Reading an antibody interface on ribosomal protein L7Ae

The target is ribosomal protein L7Ae from Lutispora thermophila, a member of a family known for binding RNA. The site poses a mixed chemical problem. A helix offers charged and polar side chains, its end carries neighboring tyrosines, and beside them lie a largely nonpolar loop and strand. A binder must cover greasy surface without stranding charge on it, and still satisfy the polar groups nearby. The binder here is an antibody Fv, with heavy chain HC and light chain LC.

All structures and outcomes below are computed by a structure prediction model; no assay has measured any of them.

Target sequence: MLGMAYKAGQVVTGEDTTRNAIRKNRVKLLIIAEDASDNTKKRFINSSVYYNVPYVICLTKIEMSRSLGQKIRSVAGIIDEGIAKYLMNLVENCV

Starting binder, HC then LC: VH: QVQLVQSGAEVKKPGSSVKVSCKVSGGSISLYPVNWVRQAPGQGLEWMGRILPIIDEINYAQKFQGRVTITADESTSTAYMELSSLRSEDTAVYYCARVDFAARTTIWGQGTMVTVSS VL: DIQMTQSPSSLSASVGDRVTITCQASQDVEDNLNWYQHKPGKAPNLLISDATSLGTGVPSRFSGSGSGTHFTFTISSLQPEDIATYYCQHIDKDGRTTFGQGTKLEIK

Co-folded model of the target and the binder:
């Protein structure tokens, strides 16, 4: 799901890349890993509130890395609004 | 639907403390900031502070630093705001508020009237 | 700290009038400026987010414009139920909130 969207250019990842995408209003949903550091969560949650970007805290860094092709990643930004809405409907199952 | 339900009105004497609760129903308290805002009679809306429970991050407005304590109990899905050393000018309606990204709005509690009188 | 200054502090208008309220930020806030309506006895109600975005279910007579430091809120045709105090709001990158001092709107 994330891996296919990533290869299609519909997902950004990496802290600096994702922060820049949020600032440029490209991100429609932000996914923050459950085991991201408190500093990472603080940074991205505050940015999401500032830029009015929906976010969820879901997946471990390992689960996210597997979905994105083996890089250890703390965040993923969904670019496509349709994919973001679909994923937001699924996050009822995330804690 | 996510709802914020606050504790009932209180009458307090100067010098005492008040603790207002804000229960989040229909959703988790941990993921989103819970803000506290008040309005004294004839005055504007005044931000007091916020808590983000998932990382235990708390920010207070400078005016209230030292008198306000904001906490959260994730097991009961309830946020609290405690204001100490009450004065008559602390008479106000106190609100909690939280973003709702799905509805593209902010959800507010119904407000808690706190009256400080001798 | 960022200060938000609203103009006017109060106004009276007739039903059907166009009403304009302004908000000035003490520094550049990009488009991070929201507009709230606050009626007596009710919780504040978000009308406009990010300077221009109409909230879900908010009547189209409400609109917002501006960016940077100067913002405008407009009611195109005032209705009796629009009696309220209106506030601009900014949330900074650390999650701190600032409200303008408010504009009390009355119907003549």
């Amino acid at each position: 799901m994330l891996g296919m969207a990533y290869k299609a250019g519909q997902v950004v990842t990496g802290e600096d890349t994702t922060r820049n995408a949020i600032r440029k209003n490209r991100v429609k949903l932000l996914i923050i890993a459950e085991d991201a550091s408190d500093n990472t969560k603080k940074r991205f949650i505050n940015s999401s509130v500032y830029y009015n970007v929906p976010y969820v805290i879901c997946l471990t860094k390992i689960e996210m890395s597997r979905s994105l092709g083996q890089k250890i990643r703390s965040v993923a930004g969904i670019i496509d609004e349709g994919i973001a809405k679909y994923l937001m409907n699924l996050v009822e199952n995330c804690v | 639907q996510v709802q914020l339900v606050q504790s009932g009105a209180e009458v307090k004497k100067p010098g005492s403390s008040v603790k207002v609760s804000c229960k989040v129903s229909g959703g988790s308290i941990s993921l989103y900031p819970v803000n506290w805002v008040r309005q004294a009679p004839g005055q504007g809306l005044e931000w007091m502070g916020r808590i983000l429970p998932i990382i235990d991050e708390i920010n207070y407005a400078q005016k209230f630093q030292g008198r306000v304590t904001i906490t959260a109990d994730e097991s009961t899905s309830t946020a609290y705001m405690e204001l100490s050393s009450l004065r008559s000018e602390d008479t106000a309606v106190y609100y909690c508020a939280r973003v709702d990204f799905a509805a593209r709005t902010t959800i507010w509690g119904q407000g808690t009237m706190v009256t400080v009188s001798s | 700290d960022i200060q938000m200054t609203q103009s006017p502090s109060s106004l009276s208008a007739s039903v059907g009038d166009r009403v304009t309220i302004t908000c000035q930020a003490s520094q550049d806030v990009e488009d991070n400026l929201n507009w709230y309506q606050h009626k007596p006895g009710k919780a504040p109600n978000l009308l406009i987010s990010d300077a221009t975005s109409l909230g879900t279910g908010v009547p189209s007579r409400f609109s917002g414009s501006g960016s940077g430091t100067h913002f405008t809120f407009t009611i195109s045709s005032l209705q009796p139920e629009d009696i309220a105090t209106y506030y601009c709001q900014h949330i900074d990158k650390d999650g701190r909130t600032t409200f303008g001092q408010g504009t009390k709107l009355e119907i003549k």

Numbering runs sequentially along each chain. In the starting model, HC F101 lies across target N52, V53, P54 and Y55. HC I54 and L31 meet target I57, while HC I55 covers D38, K41 and K42 on the helix. HC R50 hydrogen-bonds to target N46. On the other side, LC N32 and K93 lie against target Y50, and LC I91 against V49. This design is the first template, and each mutant is compared with the template of its moment.

Take HC I54W in CDR-H2 together with HC F101H in CDR-H3. I54 packs against target I57, and F101 covers N52, V53, P54 and Y55. Would you kindly tell me whether this double mutant is a gain or a loss for binding, in your view?

Prediction: seemingly a large loss, so the template stays. The model finds no dependable placement for W54 or H101. One likely reason is that histidine, more polar than phenylalanine, suits the nonpolar V53 and P54 less well, but the pair does not show which substitution does the harm.

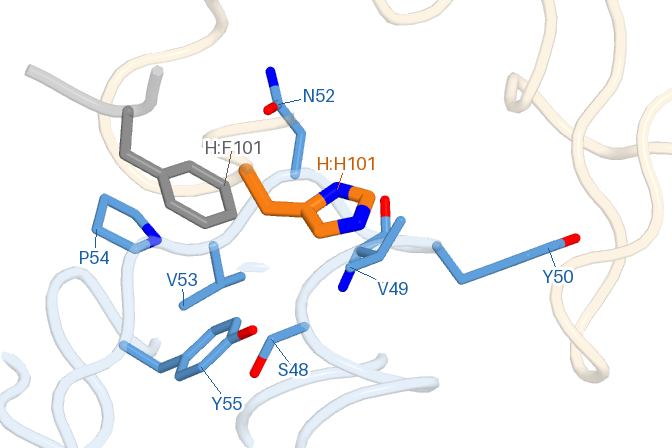
Close-up of HC F101H laid onto the earlier pose, old side chain gray, new one orange, and target residues S48, V49, Y50, N52, V53, P54 and Y55 blue. Here and below, any dashes link polar atoms that lie close in one sampled model; the text follows the consensus of the predictions, so the two can differ.

Now consider HC Y32R, E57T, F101L and R104N together. Y32 in CDR-H1 lies against target Y55, E57 in CDR-H2 against K42, and F101 over the N52 to Y55 stretch. R104 in CDR-H3 has no steady target contact. Is binding better after these substitutions, or not?

Prediction: not better; it is much worse, and the template is kept. None of the new side chains has a placement that can be trusted. Leucine is nonpolar but lacks the broad aromatic ring of F101, which may matter here; the other changes could contribute equally.

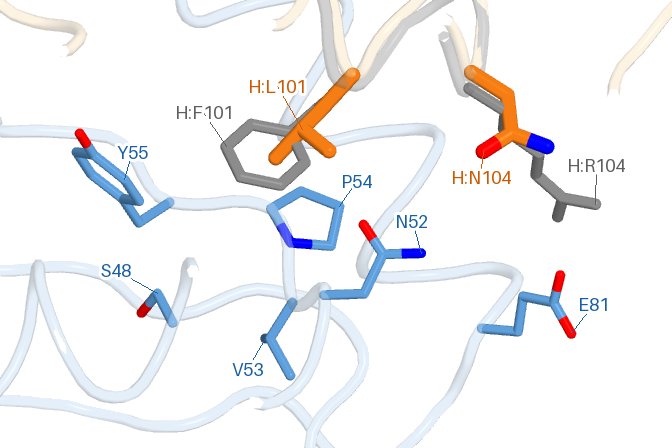
Close-up of HC F101L and R104N laid onto the earlier pose, with target S48, N52, V53, P54, Y55 and E81.

The next mutant carries HC I54L and F101H with LC I91R and G95L. I54 touches target I57, F101 spans N52 to Y55, LC I91 in CDR-L3 packs on V49, and LC G95 only grazes N46. Does this mutant retain less predicted affinity for the target than the template?

Prediction: yes, far less, and the template is unchanged. The model gives no reliable position for any of the replacements. Placing charged arginine where isoleucine meets nonpolar V49 is a plausible cost, though four substitutions arrive together and none can be singled out.

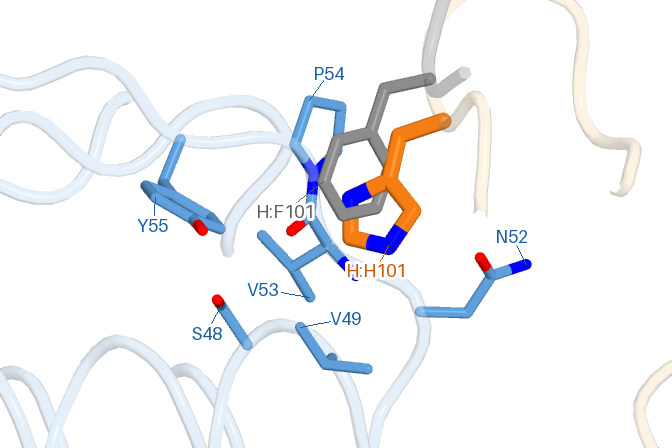
Close-up of HC F101H with target S48, V49, N52, V53, P54 and Y55.

On the light chain, V29L in CDR-L1 is paired with K93N in CDR-L3. V29 makes only slight contact with target Y50, while K93 lies against that same tyrosine. Is it true, as my colleague thinks, that this mutant binds the target more poorly than the template? I would value your opinion.

Prediction: yes, your colleague is right, and by a wide margin; the template stands. Neither new side chain can be placed with confidence. Asparagine is shorter than lysine and has less to lay over Y50, which may be part of the trouble.

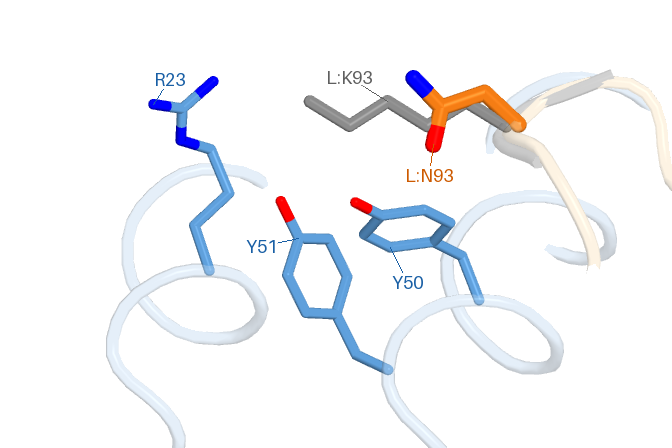
Close-up of LC K93N laid onto the earlier pose, with target R23, Y50 and Y51.

Next come HC Y32W and LC G95P. HC Y32 packs on target Y55, and LC G95 brushes N46. Would you kindly say whether this mutant is a gain or a loss?

Prediction: seemingly a large loss, so neither substitution is carried forward. The interface is too uncertain to read new contacts for W32 or P95. Tryptophan is bulkier than tyrosine and proline stiffer than glycine, so either could disturb the fit; the result does not separate them.

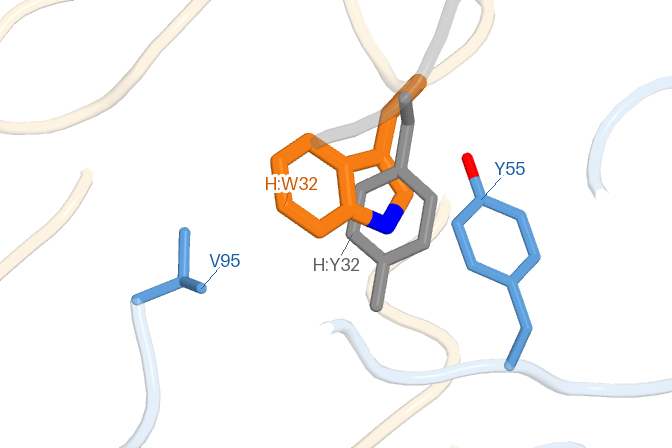
Close-up of HC Y32W with target Y55 and V95.

HC F101V is now combined with LC N32I. F101 again covers target N52, V53, P54 and Y55. LC N32, in CDR-L1, packs on Y50, and its side chain hydrogen-bonds to the Y50 backbone. Is binding better with this pair, or not?

Prediction: not; it is far worse, and the template remains. Neither valine nor isoleucine settles into a trustworthy position. Valine is much smaller than phenylalanine, and isoleucine's side chain cannot hydrogen-bond, so both changes plausibly cost something.

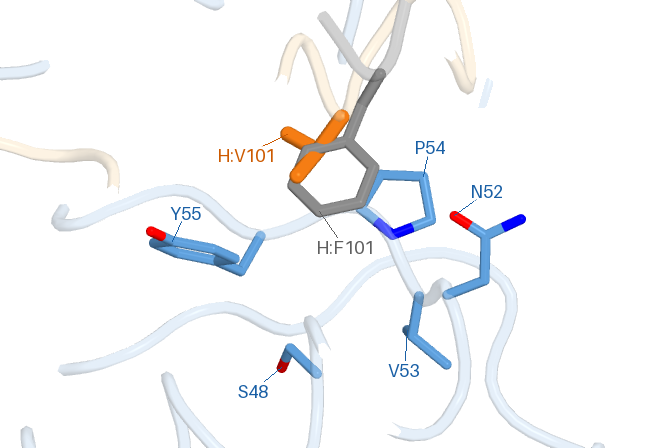
Close-up of HC F101V with target S48, N52, V53, P54 and Y55.

Here HC I55V in CDR-H2 meets HC V99P in CDR-H3. I55 packs on target D38, K41 and K42; V99 has no steady contact. Does this mutant retain less predicted affinity than the template?

Prediction: no, it holds more, and it becomes the new template. V55 keeps the same helix neighbors, and P99 still lacks a steady contact. Elsewhere, HC L31 now packs on Y55 and HC E57 hydrogen-bonds to N46, while LC I91 loses V49. The added contacts may outweigh that loss, but the credit cannot be divided between the substitutions.

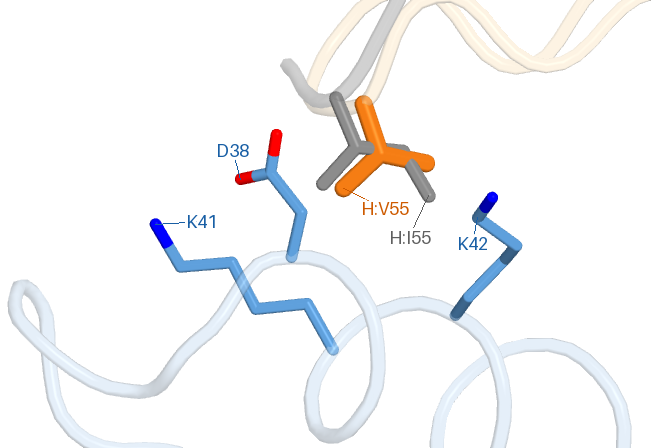
Close-up of HC I55V with target D38, K41 and K42.

In this template LC I91 merely grazes target Y50. The single substitution is LC I91F. Is it true, as my colleague thinks, that the mutant binds more poorly than the template?

Prediction: no, it binds more strongly, and F91 is carried forward. F91 packs on both V49 and Y50, and nearby LC K93 gains packing and a hydrogen bond with Y51. A larger, nonpolar aromatic side chain probably suits this valine and tyrosine better, and here the substitution stands alone.

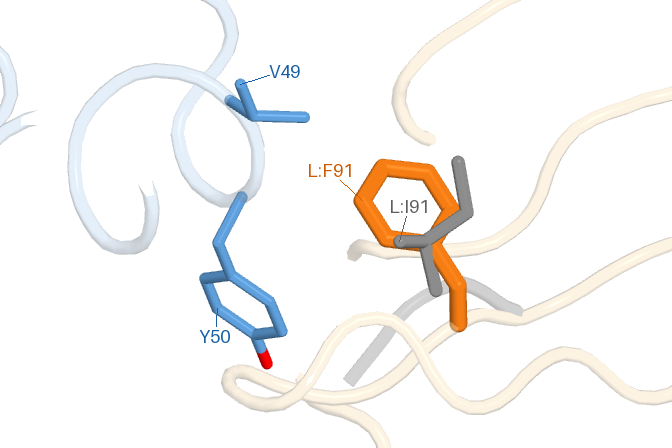
Close-up of LC I91F with target V49 and Y50.

Now HC L31T, A103P and T105D join LC N32H. The backbone of HC L31 hydrogen-bonds to target Y55, and its side chain packs on I57. LC N32 packs on Y50 and hydrogen-bonds to its backbone. HC A103 and T105 have no steady contacts. Would you kindly tell me whether this is a gain or a loss?

Prediction: seemingly a gain, and all four substitutions enter the template. T31 keeps its backbone bond to Y55 and its packing on I57, and adds V95. H32 packs on Y50 and Y51. P103 only skims N52, and D105 stays without steady contact. HC P99 now meets V49, and the HC R104 side chain hydrogen-bonds to the backbones of V49 and Y50, though LC E30 loses its bond to Y50. Histidine's aromatic ring may suit the tyrosine pair, but the gain belongs to the group.

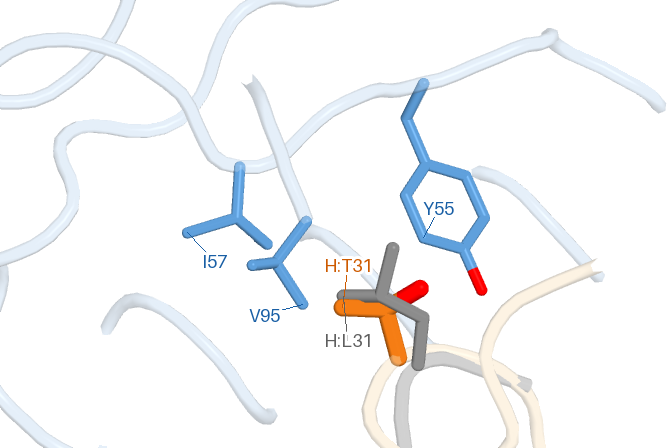
Close-up of HC L31T with target Y55, I57 and V95.

A single substitution follows: HC I54F. In the template I54 packs on target K41 and I57. Is binding better after it, or not?

Prediction: not; it is worse, and I54 is retained. F54 keeps K41 and I57 and adds V95, while HC T31 gains packing on Y55. These contacts do not explain the loss. The extra bulk may fit poorly, but that is only a guess.

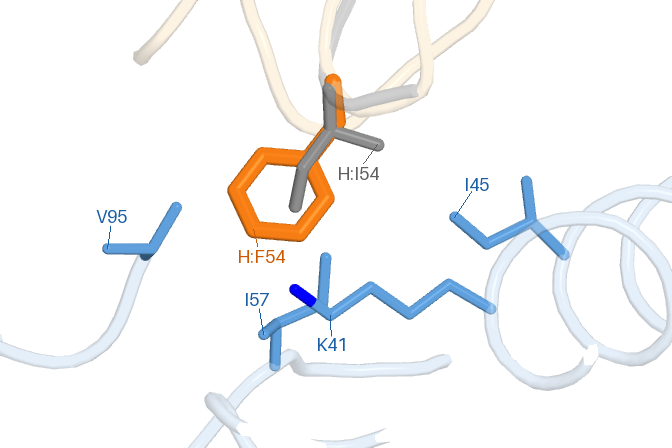
Close-up of HC I54F with target K41, I45, I57 and V95.

HC Y32W returns, this time with LC F91L. Y32 packs on target Y55; F91 packs on V49 and Y50. Does this mutant retain less predicted affinity than the template?

Prediction: yes, it retains less, and the template stays. W32 still packs on Y55, but L91 keeps only V49. HC R104 loses its bond to the Y50 backbone, and LC K93 loses Y51 altogether. Replacing an aromatic ring with leucine plausibly weakens the tyrosine side, though W32 may share the blame.

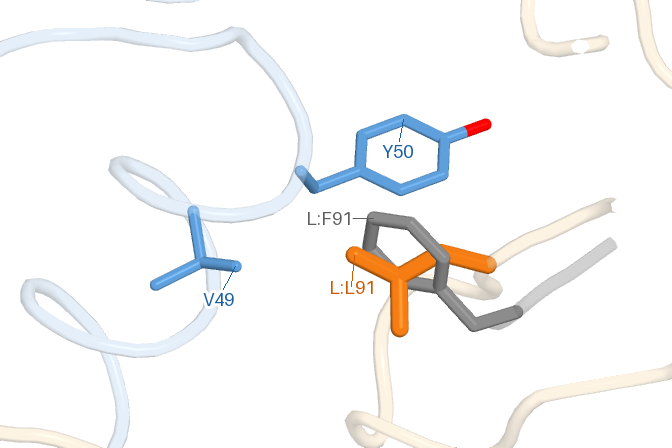
Close-up of LC F91L with target V49 and Y50.

Next are HC V55P and D100I. V55 packs on target D38, K41 and K42, and D100 in CDR-H3 just reaches N52. Is it true, as my colleague thinks, that this mutant binds more poorly?

Prediction: yes, your colleague is right; it is worse, and the template is kept. P55 retains its helix neighbors, while I100 has no steady contact. HC Y32 gains a side-chain bond to the Y55 backbone, and F101 reaches V56 and M88. Yet I54 loses I57, and both P99 and F101 lose V49. That lost nonpolar packing may explain the decline; its source within the pair is unclear.

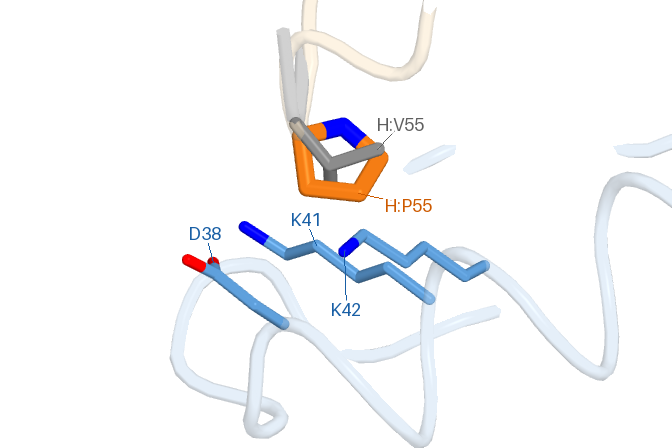
Close-up of HC V55P with target D38, K41 and K42.

LC F91Y is tested alone. F91 packs on target V49 and Y50, and tyrosine keeps the ring while adding a hydroxyl. Would you kindly say whether it is a gain or a loss, in your view?

Prediction: seemingly a loss, so F91 remains. Y91 packs on Y50 and its side chain bonds to the Y50 backbone, but it leaves V49. LC H32 gains hydrogen bonds to Y50, while HC P99 loses V49 and HC R104 exchanges its bonds to the V49 and Y50 backbones for one to N52. The added polarity probably suits the spot beside V49 less well, despite the new bonds.

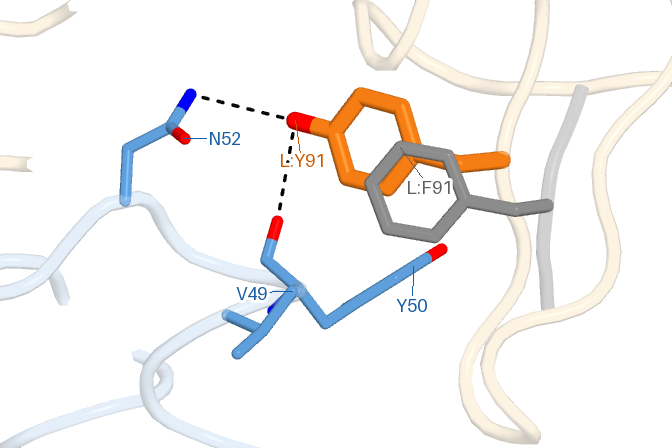
Close-up of LC F91Y with target V49, Y50 and N52.

HC T31D is now paired with LC K93Y. The T31 backbone bonds to target Y55, and its side chain packs on I57 and V95. K93 packs on Y50 and Y51 and bonds to Y51. Is binding better with this pair, or not?

Prediction: not; it is much worse, and the template stands. D31 has no steady target contact. Y93 packs on S47 and Y50, with its backbone bonding to N46, but loses Y51, as does LC H32. A negative charge is likely a poor match for nonpolar I57 and V95.

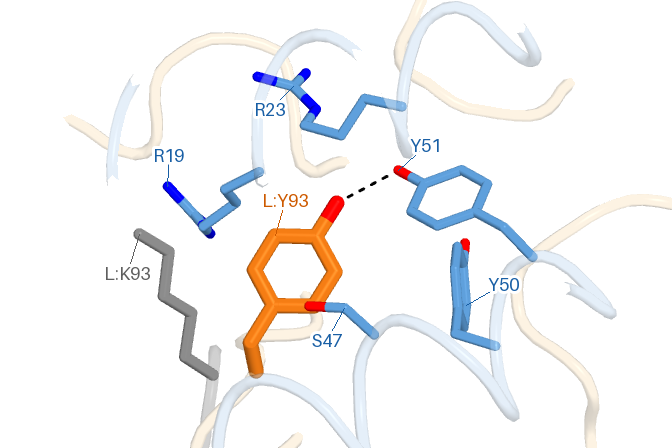
Close-up of LC K93Y, the old binder laid onto the new pose, with target R19, R23, S47, Y50 and Y51.

LC K93Y appears again, now beside HC T31I. The old contacts are those just described: T31 with target Y55, I57 and V95, and K93 with Y50 and Y51. Does this mutant retain less predicted affinity than the template?

Prediction: no, it retains about the same, so the template is not replaced. I31 keeps the backbone bond to Y55 and packs on Y55, I57 and V95. Y93 packs on Y50 and Y51 without the hydrogen bond, and LC H32 loses Y51. Nonpolar isoleucine suits its neighbors, which may offset losses on the light chain.

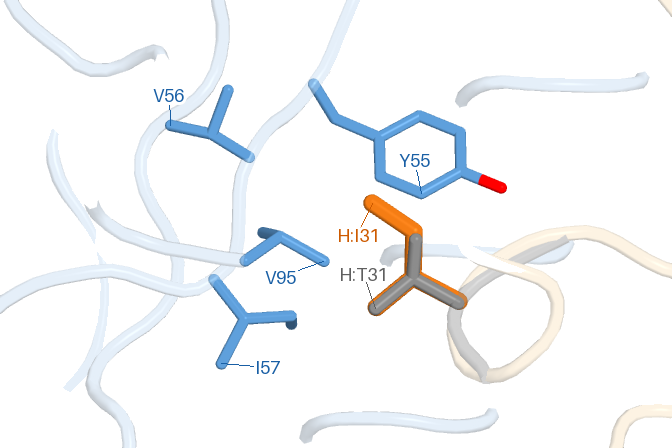
Close-up of HC T31I with target Y55, V56, I57 and V95.

HC T31D and P99E are combined with LC H32N and F91V. T31 touches target Y55, I57 and V95; P99 packs on V49; H32 on Y50 and Y51; F91 on V49 and Y50. Is it true, as my colleague thinks, that this mutant binds more poorly than the template?

Prediction: yes, far more poorly, and nothing is carried forward. The model cannot confidently place any of the new side chains. Acidic groups beside I57, V95 and V49 are a likely burden, but the light-chain changes may also contribute.

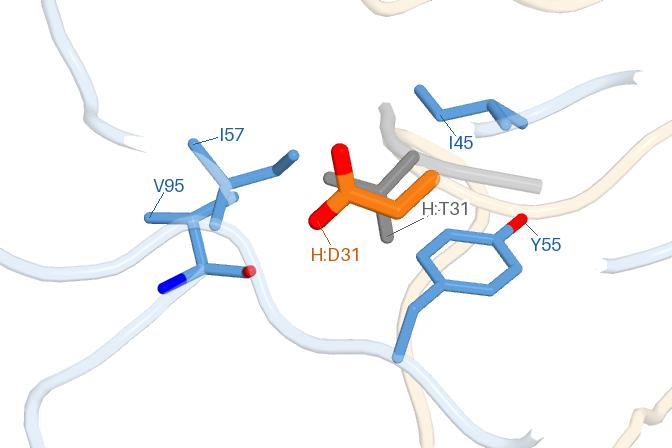
Close-up of HC T31D laid onto the earlier pose, with target I45, Y55, I57 and V95.

Consider finally HC R50I, F101I and A102S with LC F91Y. R50 hydrogen-bonds to target N46. F101 packs on V49, N52, V53, P54 and Y55. The A102 backbone bonds to N52 and its side chain packs on P54, while F91 packs on V49 and Y50. Would you kindly tell me whether this is a gain or a loss?

Prediction: seemingly a large loss, leaving the template as it was. No replacement has a dependable position. Isoleucine's side chain cannot supply R50's hydrogen bond, a plausible cost, but the separate effects remain unknown.

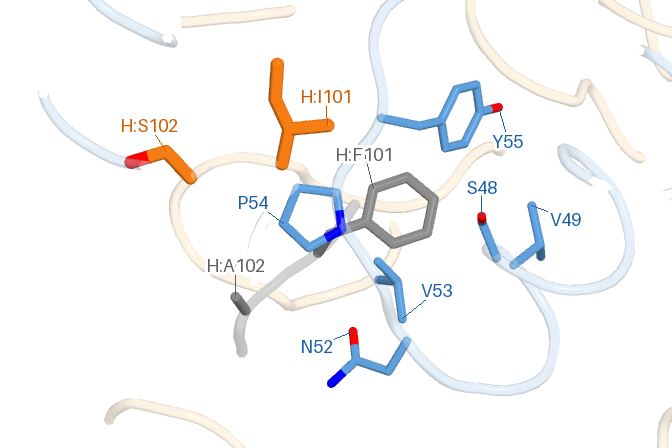
Close-up of HC F101I and A102S laid onto the earlier pose, with target S48, V49, N52, V53, P54 and Y55.

The overall best is therefore the template that has HC L31T, I55V, V99P, A103P and T105D with LC N32H and I91F. It is predicted to be far better than the starting design.

Final binder, HC then LC: VH: QVQLVQSGAEVKKPGSSVKVSCKVSGGSISTYPVNWVRQAPGQGLEWMGRILPIVDEINYAQKFQGRVTITADESTSTAYMELSSLRSEDTAVYYCARPDFAPRDTIWGQGTMVTVSS VL: DIQMTQSPSSLSASVGDRVTITCQASQDVEDHLNWYQHKPGKAPNLLISDATSLGTGVPSRFSGSGSGTHFTFTISSLQPEDIATYYCQHFDKDGRTTFGQGTKLEIK

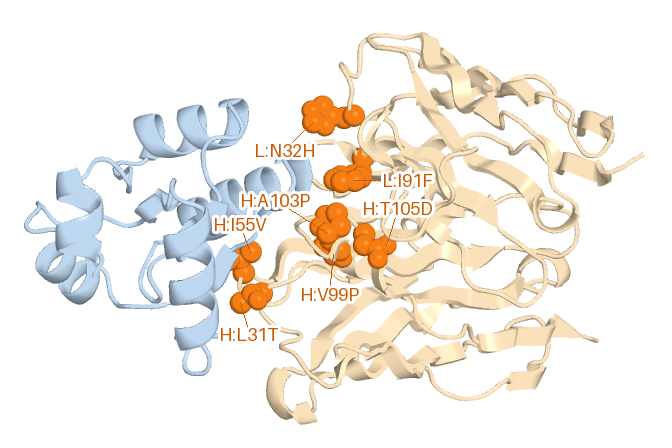
The whole final complex, target pale blue and binder pale orange, with side chains that differ from the start shown as orange spheres.

What does this target want from a binder? The clearest lesson is at LC 91, beside target V49 and Y50. The predictions favor phenylalanine: gaining it alone helps, and changing it alone to tyrosine hurts. Leucine, valine and arginine appear only in losing combinations.

At HC 101, a large nonpolar aromatic side chain seems to suit the loop from N52 to Y55. Histidine, leucine, valine and isoleucine all accompany large predicted losses, though never alone. At HC 54, isoleucine is favored near K41 and I57; phenylalanine is worse by itself, even with more contacts.

At HC 31, near Y55, I57 and V95, a small or nonpolar uncharged residue looks suitable. Threonine sits in the best design and isoleucine holds level alongside LC K93Y, whereas aspartate goes with large losses both times. HC 55 suits a compact aliphatic residue against D38, K41 and K42; proline there is doubtful.

Polar anchors matter too. The final model keeps HC R50 and E57 bonded to N46, and HC R104 bonded to the V49 and Y50 backbones. Around Y50 and Y51, LC H32 and K93 both pack well. Tyrosine at LC 93 may be tolerated, while asparagine is suspect.

Overall, the predictions favor aromatic and aliphatic cover over the loop and strand, with hydrogen-bonding side chains at N46 and around Y50. They advise against acidic groups beside I57, V95 or V49, and against trimming the aromatic residues at HC 101 and LC 91. Where substitutions came together, these remain cautions rather than proven rules.